# Swaps in a nanobody against an isochorismatase-like protein

The surface this nanobody covers combines a helix bearing both acidic and basic side chains, a neighbouring loop with exposed backbone, and part of a helix near the C-terminus. It belongs to an isochorismatase-like domain-containing protein from Gammaproteobacteria. All structures and binding outcomes here are computed, and none has been measured.

Target sequence: MTLIDRHRTSVLFIDMQERLVPEVELGDLFASMCERLMAWLGDQQGGVVVTEHCVDKLGNTVFEVPKTATRLDKTAFSAIKQHSVQVVAPQRQVIVLGMESHVCVFQTVMDLLDAGKQVFVVSDLVASRDPIDKTVALARMQATGAVIVTIEMVLFEWVRNASDESFGSMLKLVKHLRQKKNANS

Starting nanobody: QVQLVESGGGSVQAGGSLRLSCAASGQTSSLKAVGWFRQAPGKEREGVAALSIFAGLAYYADSVKGRFTVSLDNAKNTVYLQMNSLKPEDTALYYCAASSKFFSGYLSAEKYDYWGQGTQVTVSA

This is the structural model for those sequences.
Amino acid sequence: MTLIDRHRTSVLFIDMQERLVPEVELGDLFASMCERLMAWLGDQQGGVVVTEHCVDKLGNTVFEVPKTATRLDKTAFSAIKQHSVQVVAPQRQVIVLGMESHVCVFQTVMDLLDAGKQVFVVSDLVASRDPIDKTVALARMQATGAVIVTIEMVLFEWVRNASDESFGSMLKLVKHLRQKKNANS
Amino acid sequence: QVQLVESGGGSVQAGGSLRLSCAASGQTSSLKAVGWFRQAPGKEREGVAALSIFAGLAYYADSVKGRFTVSLDNAKNTVYLQMNSLKPEDTALYYCAASSKFFSGYLSAEKYDYWGQGTQVTVSA
């Protein structure tokens, strides 16, 4: 088990869609934090994958997805049951966020672990309509070998040195996320 | 239940600048995005610039990148479009729009719930 290495990491945004996001507690905050992370990653490197479940029923992703990101639609709950692991998560490390924690996130994480990936689940960027479903899903994913992290752990592991050229923009993002969380607590 | 009123349009020579304003009133705390759109005679309405309010991120059409800047003054509930280095091709009726929903495609007019009446911008050669 190693720290997140930005050069060997895929970032997977699962099902953050128009008809799902409003159903979770603090969905506005959740969506805005994911949008900021997506935009920041677009400035750093490609390797972002976005899934959308049953688009005709659930709508599209609730924030701008850069052209460099890979967009995948699906009807299976696990993204890997319908798209190859090389398309969904080409890198050895996979950061997973989105919804619902206990459905598409859960089944995708279990399949990624089974495929030999090192999976990091961002606990403050996954959501379920019922908080108990999120709690139980995170516990089961961790027990199976997923690494449970927070967004700040992701960002500081991504940028490991205050002298890194990305540190300034990362710190601005961290401050923004903290301010948004405080305003909504 | 949001009302949008544009102002600041007018005539200017190519290379000039204008600043459009869009005053928002009503239930503005529910807004997720605001955008500027334009429609020239005989053309479809097109997205120019948009702001994701909660994320604080701006998005621009390729044709205006580097020349136009969108911003928000929360205290005044006013959205601005600063237009620099104006070209005759920028001549259009400019609309302010807002949405209370999260969505992708901030420059897609079909995604917006609330619309202003528009303000004319004319750029002479």

Numbering runs sequentially along each chain, with no antibody scheme. Each mutant is built on and compared with the reference, meaning the best design so far.

## F102S

In the starting binder, F102 of CDR3 rests against target D28, A31 and V62. Swapping it for serine is predicted to impair binding. Serine only grazes target E18, D28 and V62, and binder Y106 loses its backbone hydrogen bond to target E64. A small polar side chain probably leaves this partly hydrophobic patch uncovered.

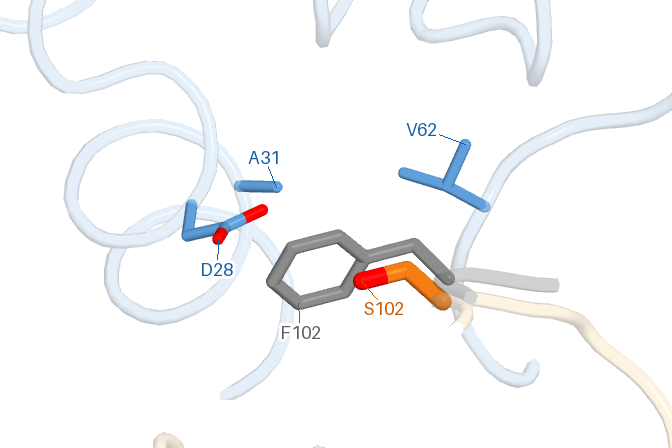
F102S with target D28, A31 and V62; in the close-ups the old side chain is gray, the new one orange and target residues blue. Only one of the repeated predictions is pictured each time, with dashes for its possible hydrogen bonds; the text goes by what most predictions agree on, which may be fewer bonds.

## Y106I

Binder Y106, in CDR3, hydrogen-bonds to target E35, lies against E35 and E64, and bonds to E64 through its backbone. Isoleucine here is predicted to improve binding, and this mutant becomes the reference. Only the backbone bond remains, while binder A55 gains contact with target S32. The lost contacts do not explain the gain, though a smaller side chain may let CDR2 settle closer to the helix.

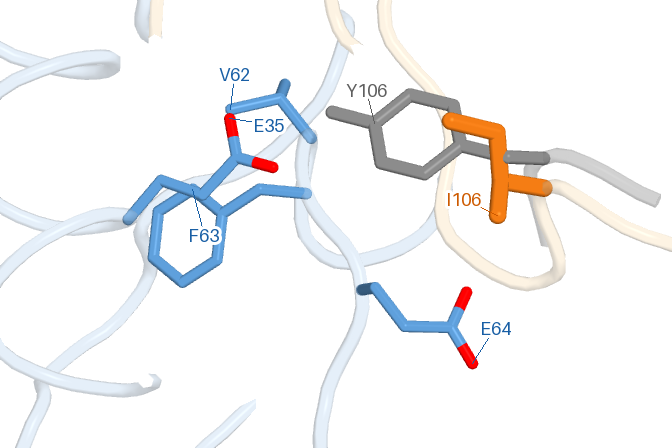
Y106I beside target E35, V62, F63 and E64.

## L57A

This swap shortens binder L57, a CDR2 residue lying across target E35 and R36. It is predicted to diminish binding sharply. Alanine reaches neither residue and merely brushes target A39. Charged side chains have hydrocarbon stems, and leucine likely supplies a nonpolar cover for them.

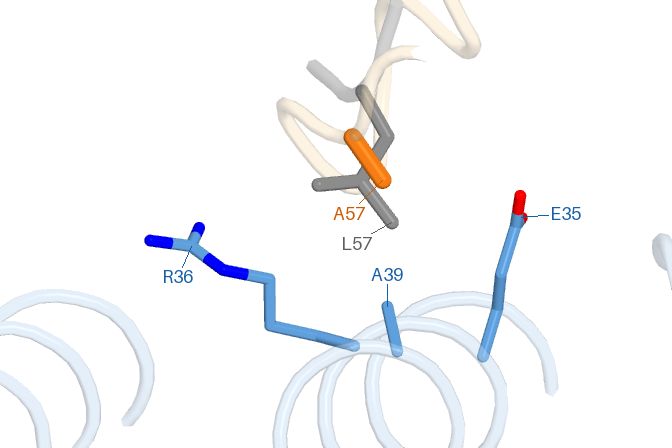
L57A with target E35, R36 and A39.

## S52I

The hydroxyl of binder S52, in CDR2, hydrogen-bonds to target E35. Replacing it with isoleucine is predicted to impair binding severely, and no reliable bound arrangement emerges. Isoleucine cannot donate a side-chain hydrogen bond, and its branched bulk may also crowd the carboxylate.

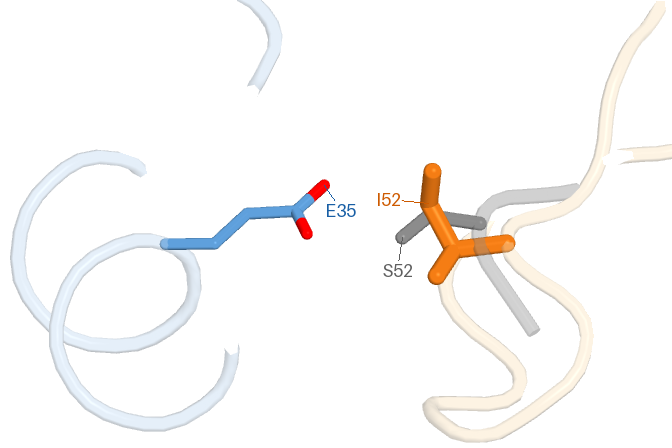
S52I near target E35, with the mutant laid onto the earlier design's pose.

## Y59R

Binder Y59, also in CDR2, hydrogen-bonds to target E35 and leans on E64. Although arginine would complement both acids in charge, it is predicted to diminish binding greatly. The mutant finds no dependable placement on the target. Perhaps the site needs a hydroxyl held in position by a rigid ring, which a flexible cation cannot imitate.

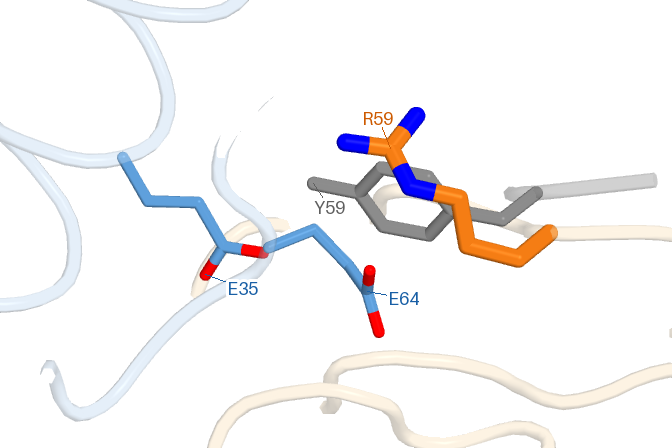
Y59R with target E35 and E64.

## F102L + S108E

Both swaps lie in the binder's CDR3, where F102 now contacts target D28 and V62, and S108 has no lasting target contact. The pair is predicted to boost binding and is carried forward. Leucine keeps phenylalanine's partners, E108 likewise makes no stable contact, and binder I106 now rests on target E64. An aliphatic side chain seems sufficient at 102, but neither swap is tested alone, so neither can take the credit.

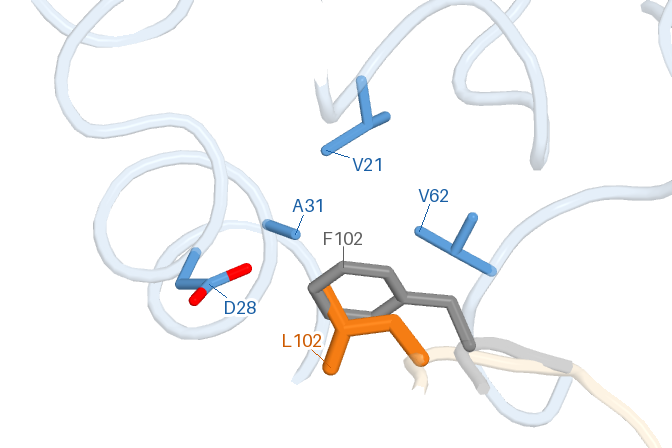
F102L with target V21, D28, A31 and V62.

## S104G

Binder S104, in CDR3, pairs backbone to backbone with target T61. Glycine is predicted to leave binding essentially unchanged, so the reference keeps serine. The pairing survives, and binder K111 regains a salt bridge to target E18 that the starting design had. A main-chain bond needs no side chain, which probably explains the tolerance.

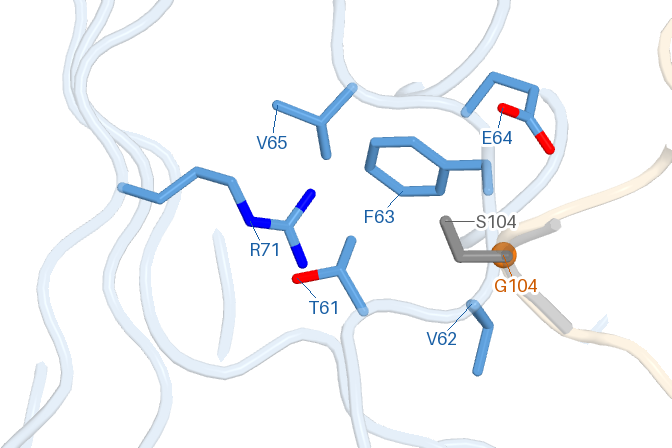
S104G with target T61 through V65 and R71.

## G56L + S104N

Binder G56, in CDR2, only skims target R36, while S104 makes its backbone bond to target T61. Together these swaps are predicted to impair binding. Yet contacts increase: L56 meets target H176, binder L57 reaches A39, and N104 keeps the T61 bond while lying against F63 and bonding to its backbone. The contacts do not account for the loss, and either swap could be responsible.

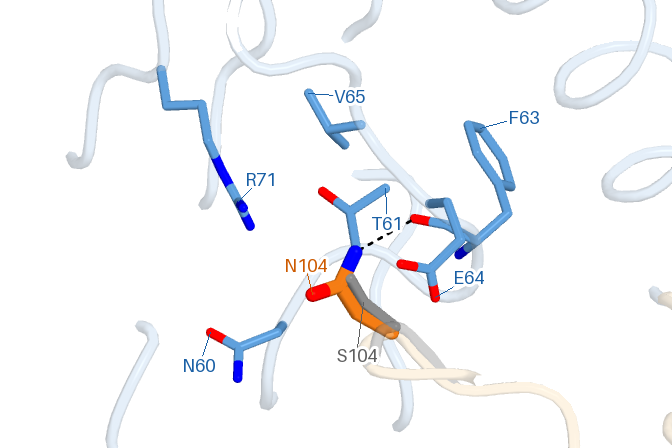
S104N with target N60, T61, F63, E64, V65 and R71.

## G56D

Here binder G56, at the fringe of target R36, alone becomes aspartate. The predicted effect on binding is negligible, and glycine stays. D56 brushes target R36 and H176 without forming a salt bridge. The position is probably too peripheral for its charge to matter much.

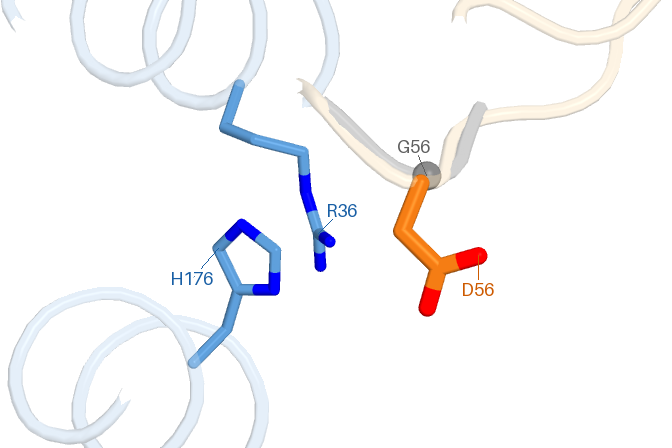
G56D near target R36 and H176.

## A55W

Binder A55, in CDR2, nestles against target S32, E35 and R36, with a backbone hydrogen bond to R36. Tryptophan is predicted to diminish binding drastically. It spreads across target S32, M33, R36, H176, L177 and K180 and bonds to the S32 backbone. However, the E35 contact and the bond to R36 disappear, and binder K32 in CDR1 stops packing against target D28. The large ring likely displaces a loop that alanine allows to sit close.

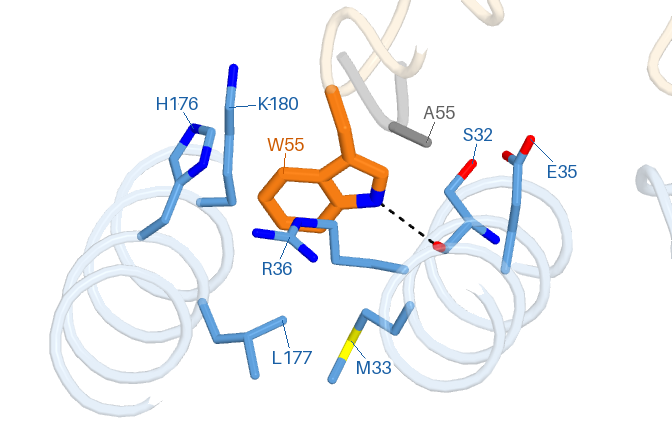
A55W among target S32, M33, E35, R36, H176, L177 and K180.

## L57K

Lysine replaces binder L57 where it covers target E35 and R36. This mutant is predicted to impair binding heavily and yields no trustworthy complex. Lysine has the length alanine lacks, but it is unbranched and brings a positive charge near R36. Both results suggest a need for nonpolar bulk.

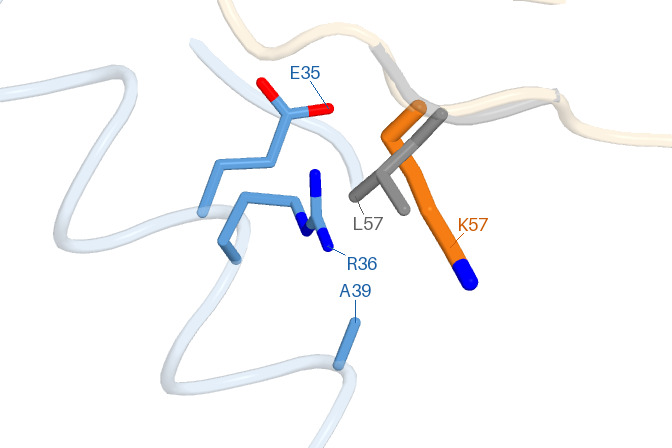
L57K with target E35, R36 and A39.

## F103H

Binder F103, in CDR3, engages target V62 through a backbone-to-backbone hydrogen bond. A swap to histidine is predicted to diminish binding. The bond persists, so the contacts offer no explanation. The phenyl ring may help to shape CDR3 in a way that a smaller, polar ring does not.

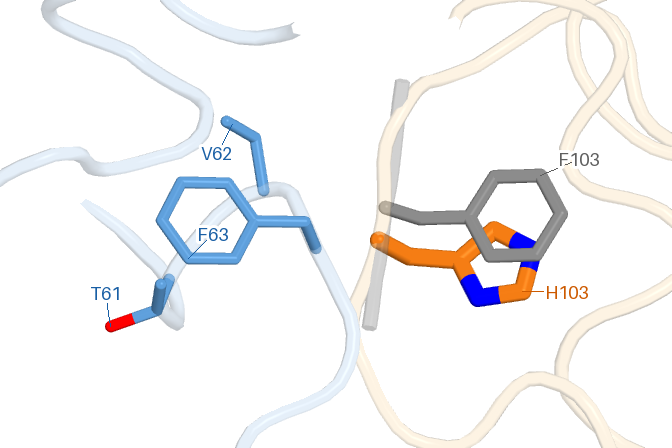
F103H with target T61, V62 and F63.

## S52T + G105V

Binder S52 hydrogen-bonds to target E35, and G105 in CDR3 bonds to target E64 through its backbone. Changing both is predicted to impair binding profoundly, leaving no credible docked pose. Threonine keeps a hydroxyl, but both replacements branch close to the backbone. Crowding at 52 or lost flexibility at 105 could be the cause, and this mutant cannot separate them.

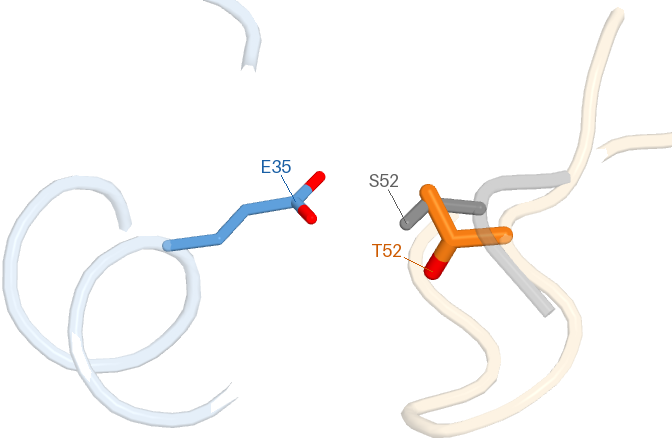
S52T near target E35, with the mutant laid onto the earlier design's pose.

## F103W

This swap enlarges the ring of binder F103, whose backbone pairs with target V62. Tryptophan is predicted to impair binding. It contacts target E18 but gives up the V62 bond, and binder K32 and L102 both stop packing against target D28. The bigger ring probably shifts CDR3, so with histidine in mind, aromatic character alone seems insufficient.

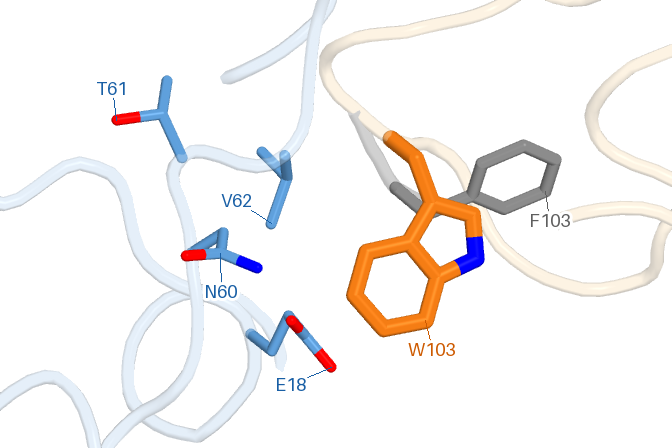
F103W with target E18, N60, T61 and V62.

## S52N + F103I

These swaps alter binder S52, bonded to target E35, and binder F103, paired with the target V62 backbone. The combination is predicted to diminish binding steeply. N52 still bonds to E35, but I103 only skirts target V62, F63 and E64. Binder S104 also loses its pairing with target T61, and binder A55 its contact with E35. CDR3 appears to have loosened from the target loop, though either swap may contribute.

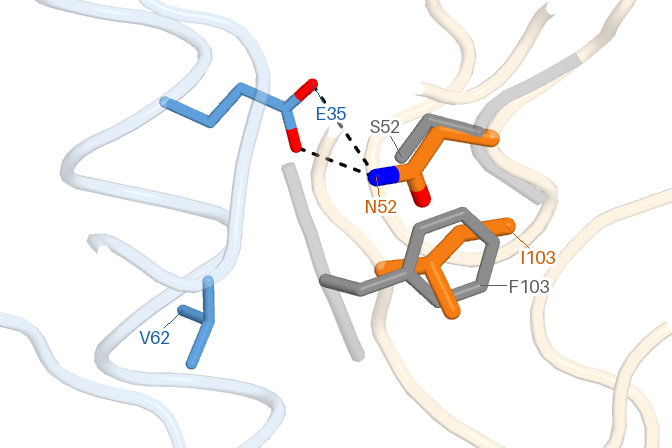
S52N + F103I with target E35 and V62.

## F54I

Binder F54, in CDR2, lies on target D28, L29 and S32, and its backbone bonds to K180. With isoleucine, the swap is predicted to improve binding, making this the new reference. I54 keeps the K180 bond and now sits against target A31 and S32, while binder L102 comes away from target D28. A compact aliphatic group may fit this part of the helix better than a flat ring.

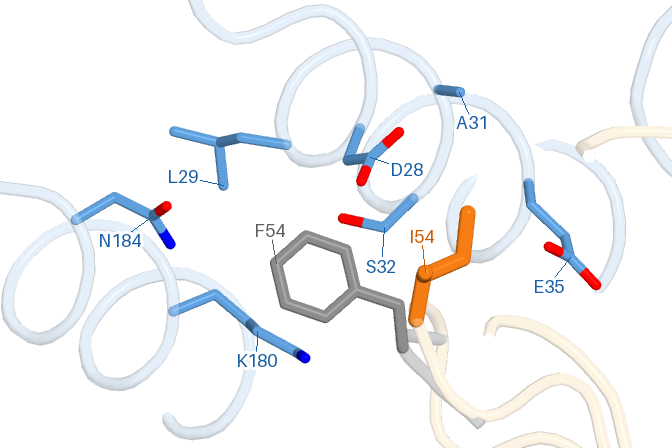
F54I with target D28, L29, A31, S32, E35, K180 and N184.

## Y59V

Valine takes the place of binder Y59, which bonds to target E35 and rests on E64. It is predicted to impair binding by a wide margin. V59 still touches E64, but the E35 bond is gone. Binder I54 also loses target A31, I106 loses E64, and S104 loses a bond to the F63 backbone. As with arginine, the likely problem is the absence of tyrosine's well-placed hydroxyl and supporting ring.

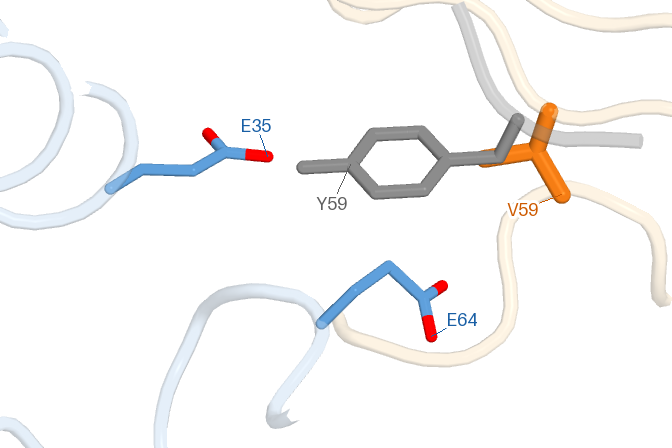
Y59V with target E35 and E64.

## S52H

Histidine replaces binder S52, the small hydrogen-bond donor to target E35. The change is predicted to diminish binding. H52 keeps a bond to E35 and presses against target E35 and F63. Binder I54 loses target A31, and binder S104 trades its bond to the F63 backbone for one to the T61 backbone. Keeping the E35 bond seems insufficient when a larger side chain disturbs its neighbours.

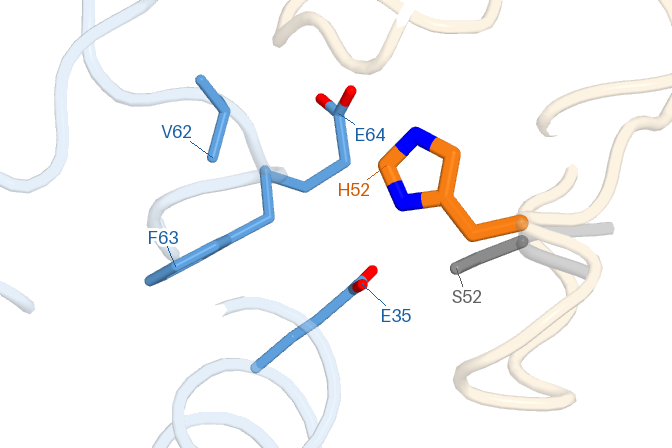
S52H with target E35, V62, F63 and E64.

## The resulting design

The best design overall carries F54I + F102L + Y106I + S108E. Together these swaps are predicted to improve binding greatly over the start, and the interface is modelled with confidence.

Final nanobody: QVQLVESGGGSVQAGGSLRLSCAASGQTSSLKAVGWFRQAPGKEREGVAALSIIAGLAYYADSVKGRFTVSLDNAKNTVYLQMNSLKPEDTALYYCAASSKLFSGILEAEKYDYWGQGTQVTVSA

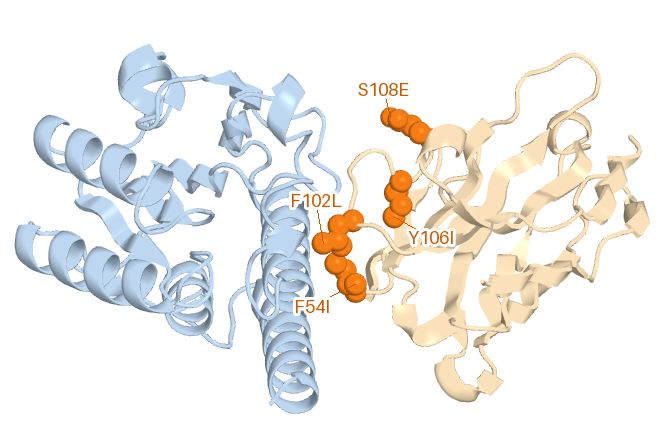
The whole final complex, with the target pale blue, the binder pale orange and side chains that differ from the start shown as orange spheres.

## What this target wants

The predictions favor a close-fitting CDR2 built around target E35. Binder S52 and Y59 both hydrogen-bond to that glutamate, and every mutant altering either is predicted to bind less well. Along the same helix, they favor compact isoleucine at binder position 54, small alanine at 55 and nonpolar leucine at 57. Binder K32 adds a salt bridge to target D28, though it is never varied.

Binder residues 103 to 106 hold the target's T61 to E64 loop largely through backbone bonds. Here the predictions favor a hydrophobic side chain at 102 against target V62, phenylalanine at 103, and isoleucine over tyrosine at 106. Glycine at 105 is a cautious choice, since it is changed only alongside another swap. Aspartate at 56 and glycine at 104 are tolerated without predicted gain.

The predictions argue against added bulk at binder positions 52 and 55, trimming 57 or 102, and placing positive charge at 57 or 59 just because target acids are nearby. On this surface, extra contacts appear to matter less than a fit that preserves the bonds to target E35 and the loop backbone.